Q: The target is the divalent-cation tolerance protein CutA, from Bacteria, and the binder is a nanobody.
Target sequence: MPFLLFYITHPDEATARQIANTLVERRLAACANIFPISSAYWWQGAVQQESEWVSLVKTRLELEITLEKAVQELHPYEVPCIMRLEVRANEAYEKWVEESTIPPVPAASAAE
Starting nanobody sequence: QVKLQQSGGGLVQPGGSLRLSCAASESRLHKRDLGWYRQAPGNQRELVATIRVFDITNYADSVKGRFTISRDNAKNTVYLQMNNLEPGDTAVYYCNLRILPVSPSYYDYWGQGTQVTVSS

The two are predicted to dock like this:
Amino acid sequence: MPFLLFYITHPDEATARQIANTLVERRLAACANIFPISSAYWWQGAVQQESEWVSLVKTRLELEITLEKAVQELHPYEVPCIMRLEVRANEAYEKWVEESTIPPVPAASAAE
Amino acid sequence: QVKLQQSGGGLVQPGGSLRLSCAASESRLHKRDLGWYRQAPGNQRELVATIRVFDITNYADSVKGRFTISRDNAKNTVYLQMNNLEPGDTAVYYCNLRILPVSPSYYDYWGQGTQVTVSS
Repeated sequence: MPFLLFYITHPDEATARQIANTLVERRLAACANIFPISSAYWWQGAVQQESEWVSLVKTRLELEITLEKAVQELHPYEVPCIMRLEVRANEAYEKWVEESTIPPVPAASAAE
Repeated sequence: QVKLQQSGGGLVQPGGSLRLSCAASESRLHKRDLGWYRQAPGNQRELVATIRVFDITNYADSVKGRFTISRDNAKNTVYLQMNNLEPGDTAVYYCNLRILPVSPSYYDYWGQGTQVTVSS
């Protein structure tokens, strides 16, 4: 079963880590891989060079829109880079991604 | 166009305290990168403190434990509380607001500068 790999850029490591942790805590992501990159781009009439931080976030297909909205809410950019690819992995890993993105039964609800 | 109006500063004895303020014409301060920089004569402008989303803060090593950056989103104001001031803290202090429109681009806005002088 395919899942989504999101490519999300951030201005610094602390922001990337905080957003990734929040997505995992909310069960919107199974995991995130975080690494630095170098970027070149046109801005204000010149080619700029910047350091950025990427998160590769893995989630199930059904969470595509929910994950994007959560990232937009949390992100410091008004227009963040939020790209995604539909991917396949080894079957056991695909199953793990699915299981890791299902909200647990709340203990407080069960006590009711 | 964002405008930044600084206040505070002045002359203080070593060991004293000052609080710098920077009022922004911007209403979404909780989403912005905010900072204080300083420039002593003959030196480059240097980072003093920043505050970002999630209240993530960063301080220059020379001011850690003595300076605190904070913001009041309702007043659109960022503060720098400076305690236990040293003569080496003498500089013109500038507030900075960074808007992050489309990744990875940014706009920087600067306040007019505030003189801080630490002398006996």
Every structure here, and every verdict on whether a change helps or hurts binding, comes from computation and has not been checked by experiment. Start with CDR3, numbering residues sequentially along each chain. What does Y106H do to the starting design?

A: Predicted binding is essentially unchanged, so the starting design remains the running best. Tyr106 meets the target through its backbone, which hydrogen-bonds to Trp43 on a target strand. His106 keeps that bond and adds one to the target's Glu50. A polar ring beside an acid is reasonable chemistry, but the extra bond brings no computed gain. The backbone contact that both residues share may be what matters more here.

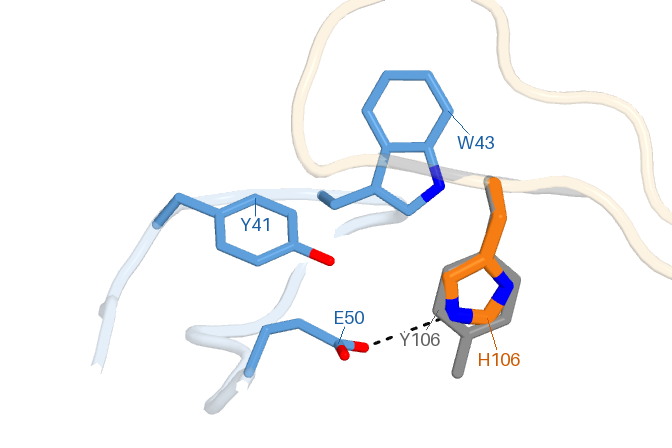
Close-up of Y106H, with the old side chain gray, the new one orange, and the target's Tyr41, Trp43 and Glu50 blue. In every panel, a dashed line is a polar contact in that particular model; the text goes by what most predictions agree on, which may be fewer bonds.

Q: Next door, what about Y107I on the same running best?

A: Computed binding neither rises nor falls in any meaningful way, and the swap is not kept. Tyr107, also in CDR3, rests against the target's Trp43 and Gln44. Ile107 still touches Trp43 but loses Gln44. Both side chains can offer the tryptophan a nonpolar surface, which probably explains why the smaller one costs so little.

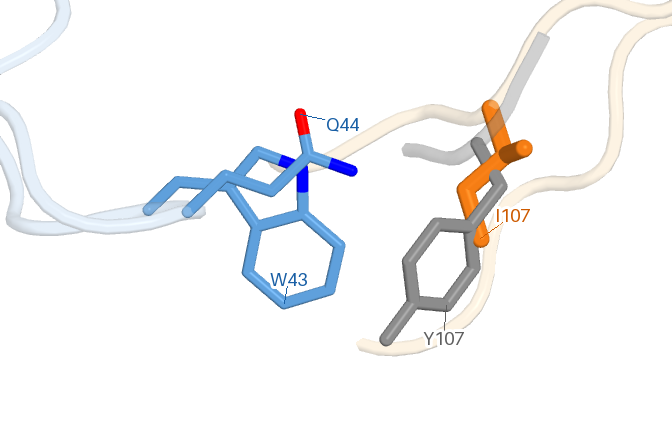
Close-up of Y107I beside the target's Trp43 and Gln44.

Q: Leu100 sits earlier in CDR3. What happens with L100Y?

A: This design is predicted to bind about as well as the running best, which stays in place. Leu100 lies against Pro11, Pro76 and Tyr77 of the target, and its backbone pairs with the backbone of Glu78. Tyr100 keeps the pairing and the contacts with Pro11 and Tyr77, but not Pro76. Further along the loop, Pro101 loses its backbone bond to Glu78, and Pro104 loses its backbone bonds to Tyr41 and Tyr77. The larger aromatic surface may offset those losses, though the contacts alone don't prove it.

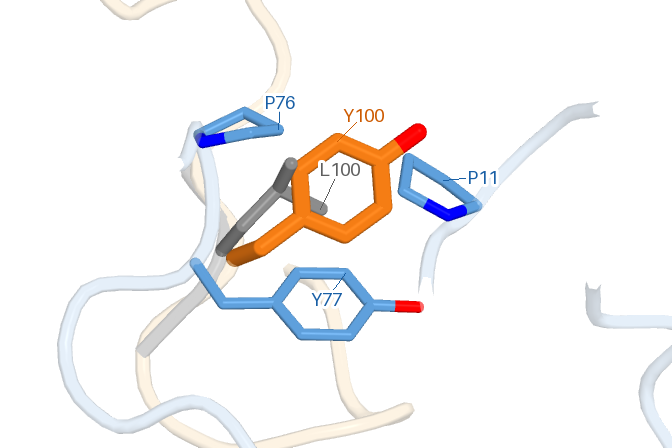
Close-up of L100Y with the target's Pro11, Pro76 and Tyr77.

Q: And a bigger ring at the same position, L100W?

A: Predicted affinity is again level, and leucine stays. Trp100 holds everything Leu100 held: Pro11, Pro76, Tyr77 and the backbone pairing with Glu78. Elsewhere, Pro101 gives up its backbone bond to Glu78 and Pro104 its backbone bond to Tyr77. Leucine, tyrosine and tryptophan all have substantial nonpolar surface, so this patch of the target seems to accept any of them.

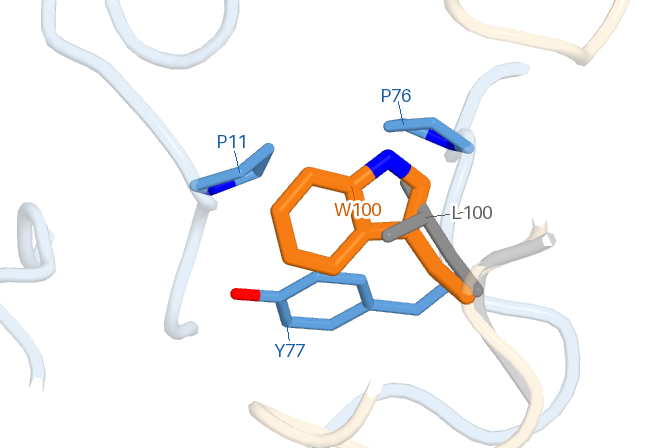
Close-up of L100W with the target's Pro11, Pro76 and Tyr77.

Q: Back to position 107. What does Y107L give?

A: No real change in predicted binding, so Tyr107 remains. Leu107 behaves much like isoleucine did, keeping Trp43 and losing Gln44. The neighbouring Tyr106 gains a contact with the target's Glu50. Once more, a nonpolar side chain against the tryptophan appears to be enough.

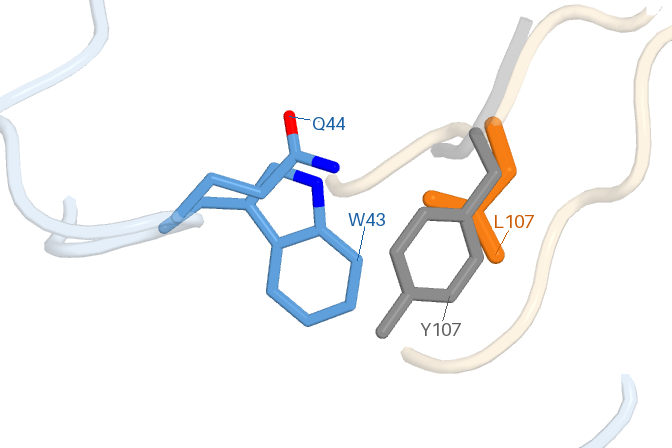
Close-up of Y107L beside the target's Trp43 and Gln44.

Q: Turn to CDR2, where Phe54 meets the target's helices. What does F54S do?

A: The swap is predicted to weaken binding, and it is dropped. Phe54 nestles against Gln18, Ile19 and Leu74, all on target helices. Ser54 makes no lasting contact with the target at all. A small polar side chain cannot replace the nonpolar surface of a phenylalanine, which is the likely reason for the loss.

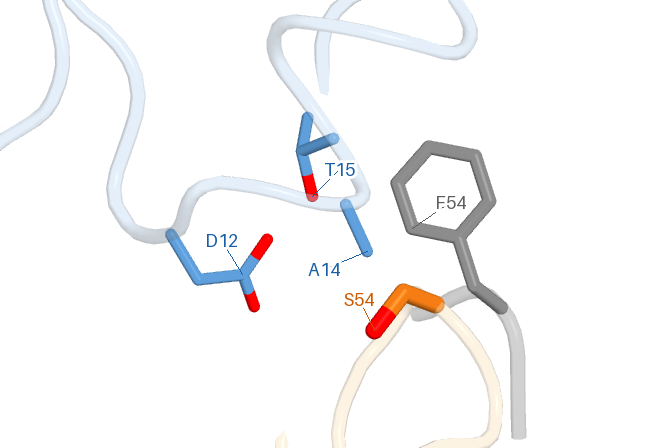
Close-up of F54S, with the old binder laid onto the new pose and the target's Asp12, Ala14 and Thr15 drawn.

Q: In CDR3, Ser103 is close to an acidic target residue. What about S103E?

A: Predicted binding is much weaker, and the running best stands. Ser103 hydrogen-bonds to Thr9 and Glu52 of the target, touches Tyr77 and Pro80, and pairs backbone to backbone with Val79. For the glutamate version, the model finds no binding arrangement it can trust, so there are no new contacts to read. Charge is a plausible culprit: Glu103 would put a second negative group near the target's Glu52.

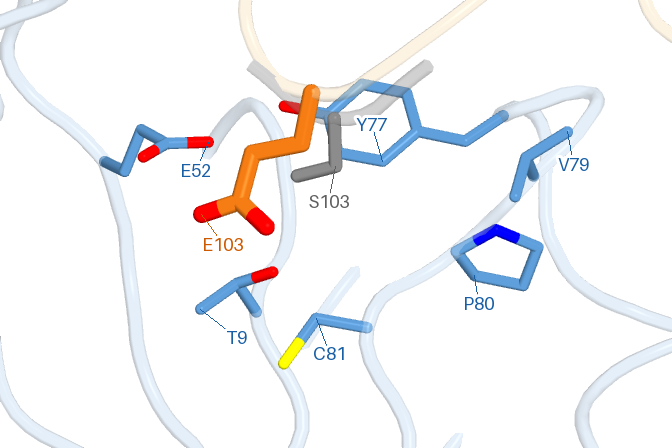
Close-up of S103E with the target's Thr9, Glu52, Tyr77, Val79, Pro80 and Cys81.

Q: Ile56, in CDR2, is another nonpolar residue facing a helix. What does I56E do?

A: Computed binding goes down, so isoleucine is retained. Ile56 sits against the target's Ala14. Glu56 gives up that contact and hydrogen-bonds to Gln18 instead, while Ser103 loses its touch on Pro80. The new bond evidently doesn't compensate in the prediction, perhaps because a charged group suits the spot beside an alanine poorly.

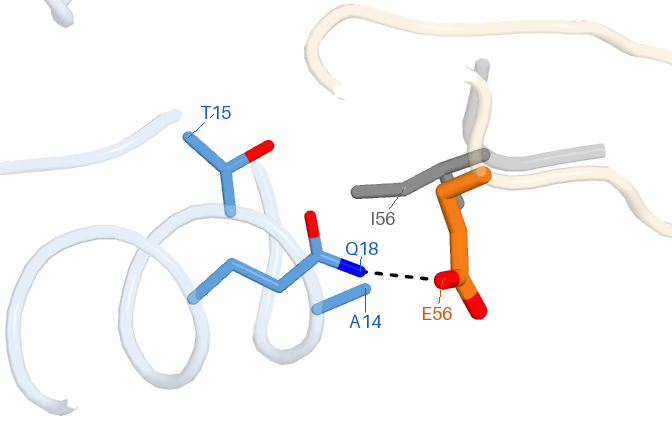
Close-up of I56E with the target's Ala14, Thr15 and Gln18.

Q: Serine removed most of the bulk at position 54. What if the side chain stays nonpolar, as in F54I?

A: Predicted affinity is far lower, and Phe54 stays. Its contacts with Gln18, Ile19 and Leu74 can't be compared with new ones, because the isoleucine design yields no reliable pose. Both replacements tried here lack the aromatic ring, so the ring itself may matter at this site. That doesn't explain why isoleucine fares worse than serine, and the contacts offer no answer.

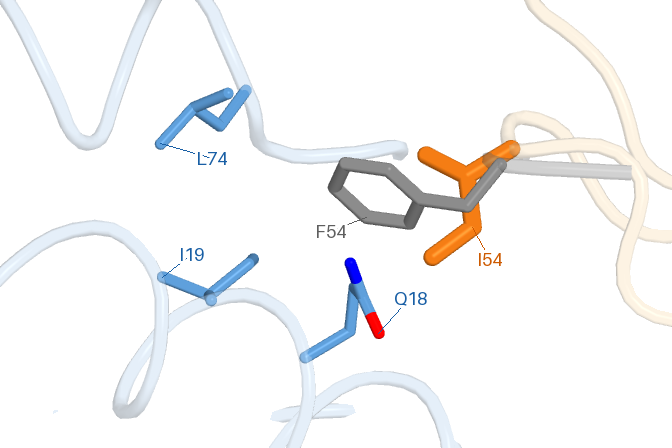
Close-up of F54I, with the variant laid onto the earlier design's pose and the target's Gln18, Ile19 and Leu74 drawn.

Q: Pro101 lies in the middle of CDR3. How does P101V fare?

A: Predicted binding is stronger, and P101V is carried forward into the running best. The contacts themselves do not show why. Pro101 touches the target's Trp43 and pairs through its backbone with Glu78 and Val79, and Val101 does exactly the same. The gain therefore has to come from something the contact list doesn't capture.

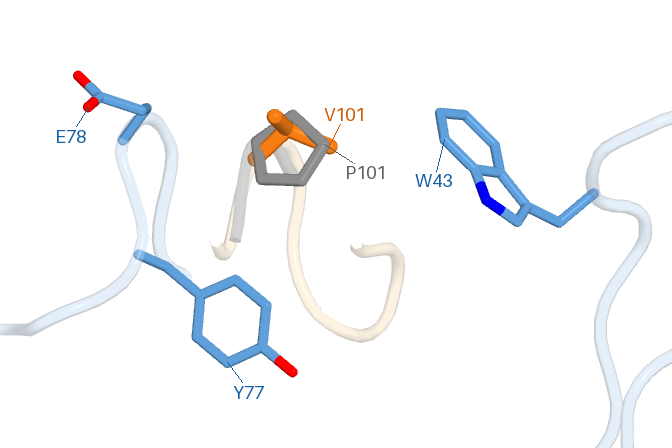
Close-up of P101V with the target's Trp43, Tyr77 and Glu78.

Q: With Val101 in place, consider CDR1. What does R28Y do?

A: The prediction barely moves, and Arg28 is kept. In the running best, Arg28 forms a salt bridge with the target's Glu78. Tyr28 has no positive charge to do that and settles into no stable contact. Losing a salt bridge might be expected to hurt, but Arg32 also bridges to Glu78 in the starting design, so Arg28's contribution may be partly redundant.

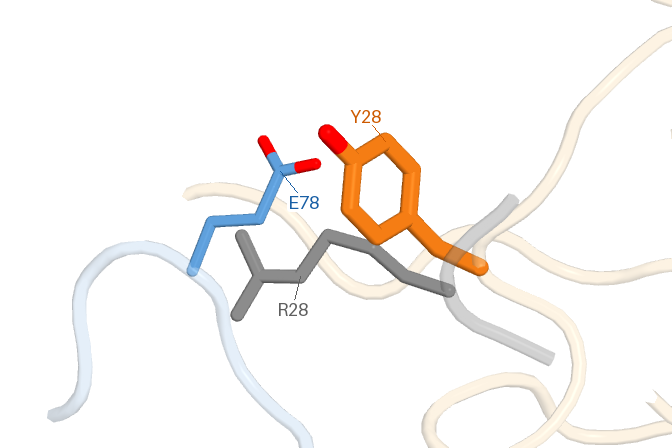
Close-up of R28Y with the target's Glu78.

Q: Position 107 has seen two aliphatic side chains. What about a charged one, Y107R?

A: Predicted binding holds steady, and tyrosine remains. In the current running best, Tyr107 touches only Trp43, and Arg107 keeps that contact. Arginine has a long side chain that can lie against an aromatic ring despite its charge, which could be why this position tolerates it.

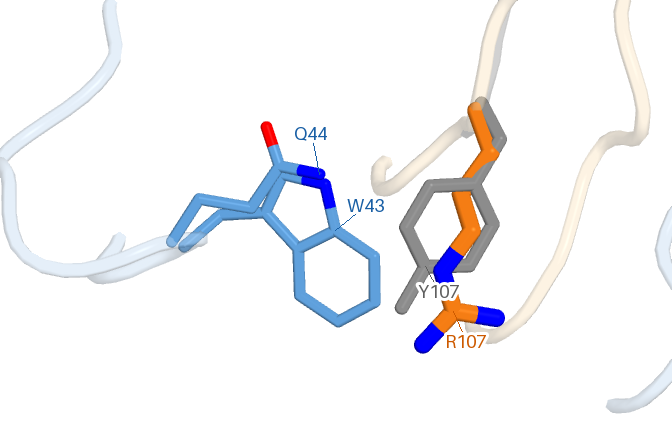
Close-up of Y107R beside the target's Trp43 and Gln44.

Q: Ser105 also faces that tryptophan. What does S105L do?

A: There is no appreciable change in predicted affinity, and serine stays. Ser105 rests against Trp43, whereas Leu105 only grazes it. The effects spread: Val101 loses Trp43, Val102 loses Val79, and Ser103 loses its hydrogen bond to Thr9, while Arg52 in CDR2 gains one to Thr15. Leucine's extra bulk may shift the loop slightly, with gains and losses roughly cancelling.

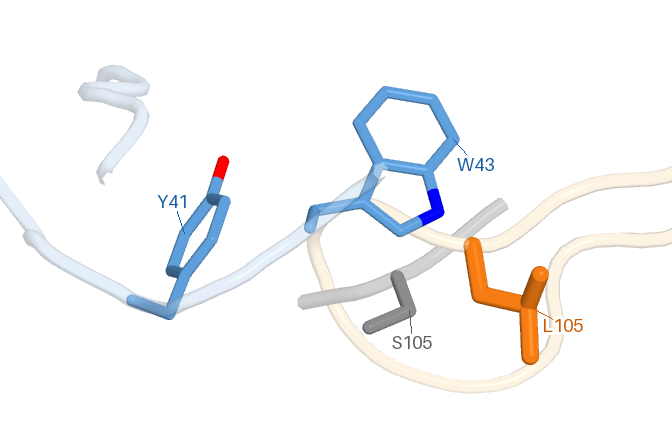
Close-up of S105L with the target's Tyr41 and Trp43.

Q: Now P104N, again on the running best with Val101. What happens?

A: Computed binding goes up, and P104N joins P101V in the running best. Pro104 bonds through its backbone to Tyr41 and Tyr77 and touches Tyr41 and Glu52. Asn104 keeps the backbone bond to Tyr77, and its side chain hydrogen-bonds to the backbone of the target's Pro11 and Ser51, with further contacts at Pro11 and Glu50.

Nearby contacts rearrange too. Arg52 gains a bond to Thr15, Ile99 reaches Glu78, and Val102 trades Val79 for Trp43. Ser103 loses its bond to Thr9 and its contact with Tyr77. The likeliest reason for the gain is polarity: asparagine's amide can hydrogen-bond to exposed backbone, and proline's side chain cannot.

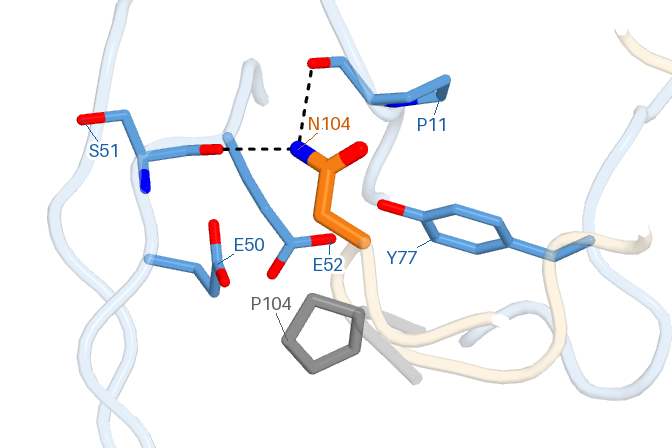
Close-up of P104N, with the old binder laid onto the new pose and the target's Pro11, Glu50, Ser51, Glu52 and Tyr77 drawn.

Q: With Asn104 present, what does S105P do?

A: The swap is predicted to weaken binding severely, and it is rejected. In this running best, Ser105 hydrogen-bonds to Tyr41 and touches both Tyr41 and Trp43. Pro105 still touches both but has no hydroxyl to make the bond. Ser103 also loses its backbone bond to Tyr41, Leu100 loses Pro76, and Val102 moves from Trp43 back to Val79. The missing polar group probably contributes, although it may not account for so large a drop.

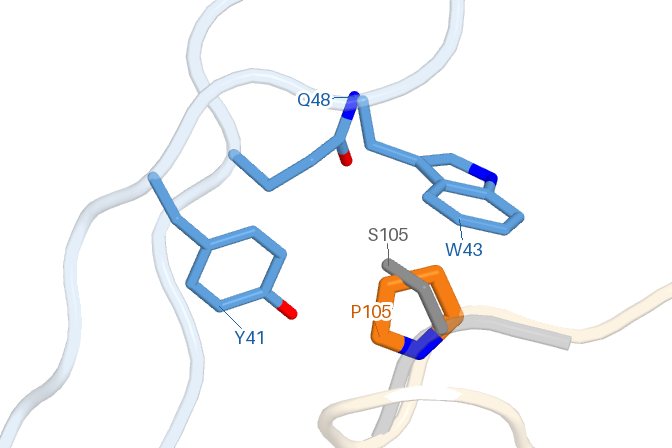
Close-up of S105P with the target's Tyr41, Trp43 and Gln48.

Q: Glutamate has been tried at position 103. What about S103H?

A: Predicted binding is on a par with the running best, so Ser103 stays. Ser103 bonds to Tyr41 through its backbone, touches that tyrosine, and hydrogen-bonds to Glu52. His103 does all of this and also lies against Glu52. Unlike glutamate, histidine brings no negative charge near that acid, which fits the different outcomes of the two swaps.

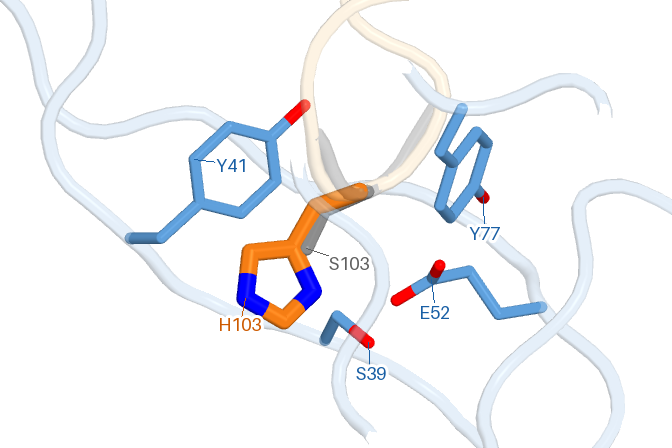
Close-up of S103H with the target's Ser39, Tyr41, Glu52 and Tyr77.

Q: Which design is the overall best, and how does it compare with the start?

A: It is the one carrying P101V and P104N, and its predicted binding is much stronger than the starting design's.
Final nanobody sequence: QVKLQQSGGGLVQPGGSLRLSCAASESRLHKRDLGWYRQAPGNQRELVATIRVFDITNYADSVKGRFTISRDNAKNTVYLQMNNLEPGDTAVYYCNLRILVVSNSYYDYWGQGTQVTVSS

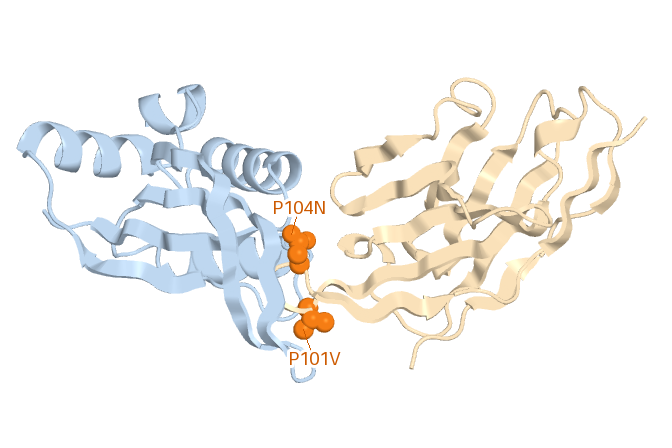
The whole final complex, with the target pale blue, the binder pale orange, and the side chains that differ from the start shown as orange spheres.

Q: So what does this target want from a binder?

A: The predictions favor a CDR3 that runs along the target's Tyr41–Trp43 and Tyr77–Val79 stretches, with CDR2 covering the helices. At position 54, they favor phenylalanine against Gln18, Ile19 and Leu74; serine and isoleucine both lose out. At 56, they favor nonpolar isoleucine beside Ala14 over glutamate.

In CDR3, position 100 accepts leucine, tyrosine or tryptophan. Valine is preferred to proline at 101, for reasons the contacts don't reveal. Position 103 suits serine or histidine near Glu52, but not glutamate. Position 104 gains from asparagine, which can bond to the target's backbone. At 105, serine works and proline should be avoided; leucine was neutral, but was tried only before Asn104 arrived.

Other positions are more forgiving. Tyrosine or histidine serves at 106, and tyrosine, isoleucine, leucine or arginine at 107, against Trp43. Arg28 looks dispensable, at least before Asn104 was added. Lys31, Arg32, Arg52 and Val53 also touch the target in the final model, with Arg32 and Arg52 forming salt bridges to Glu78 and Asp12, but none of the four was varied, so their importance remains open.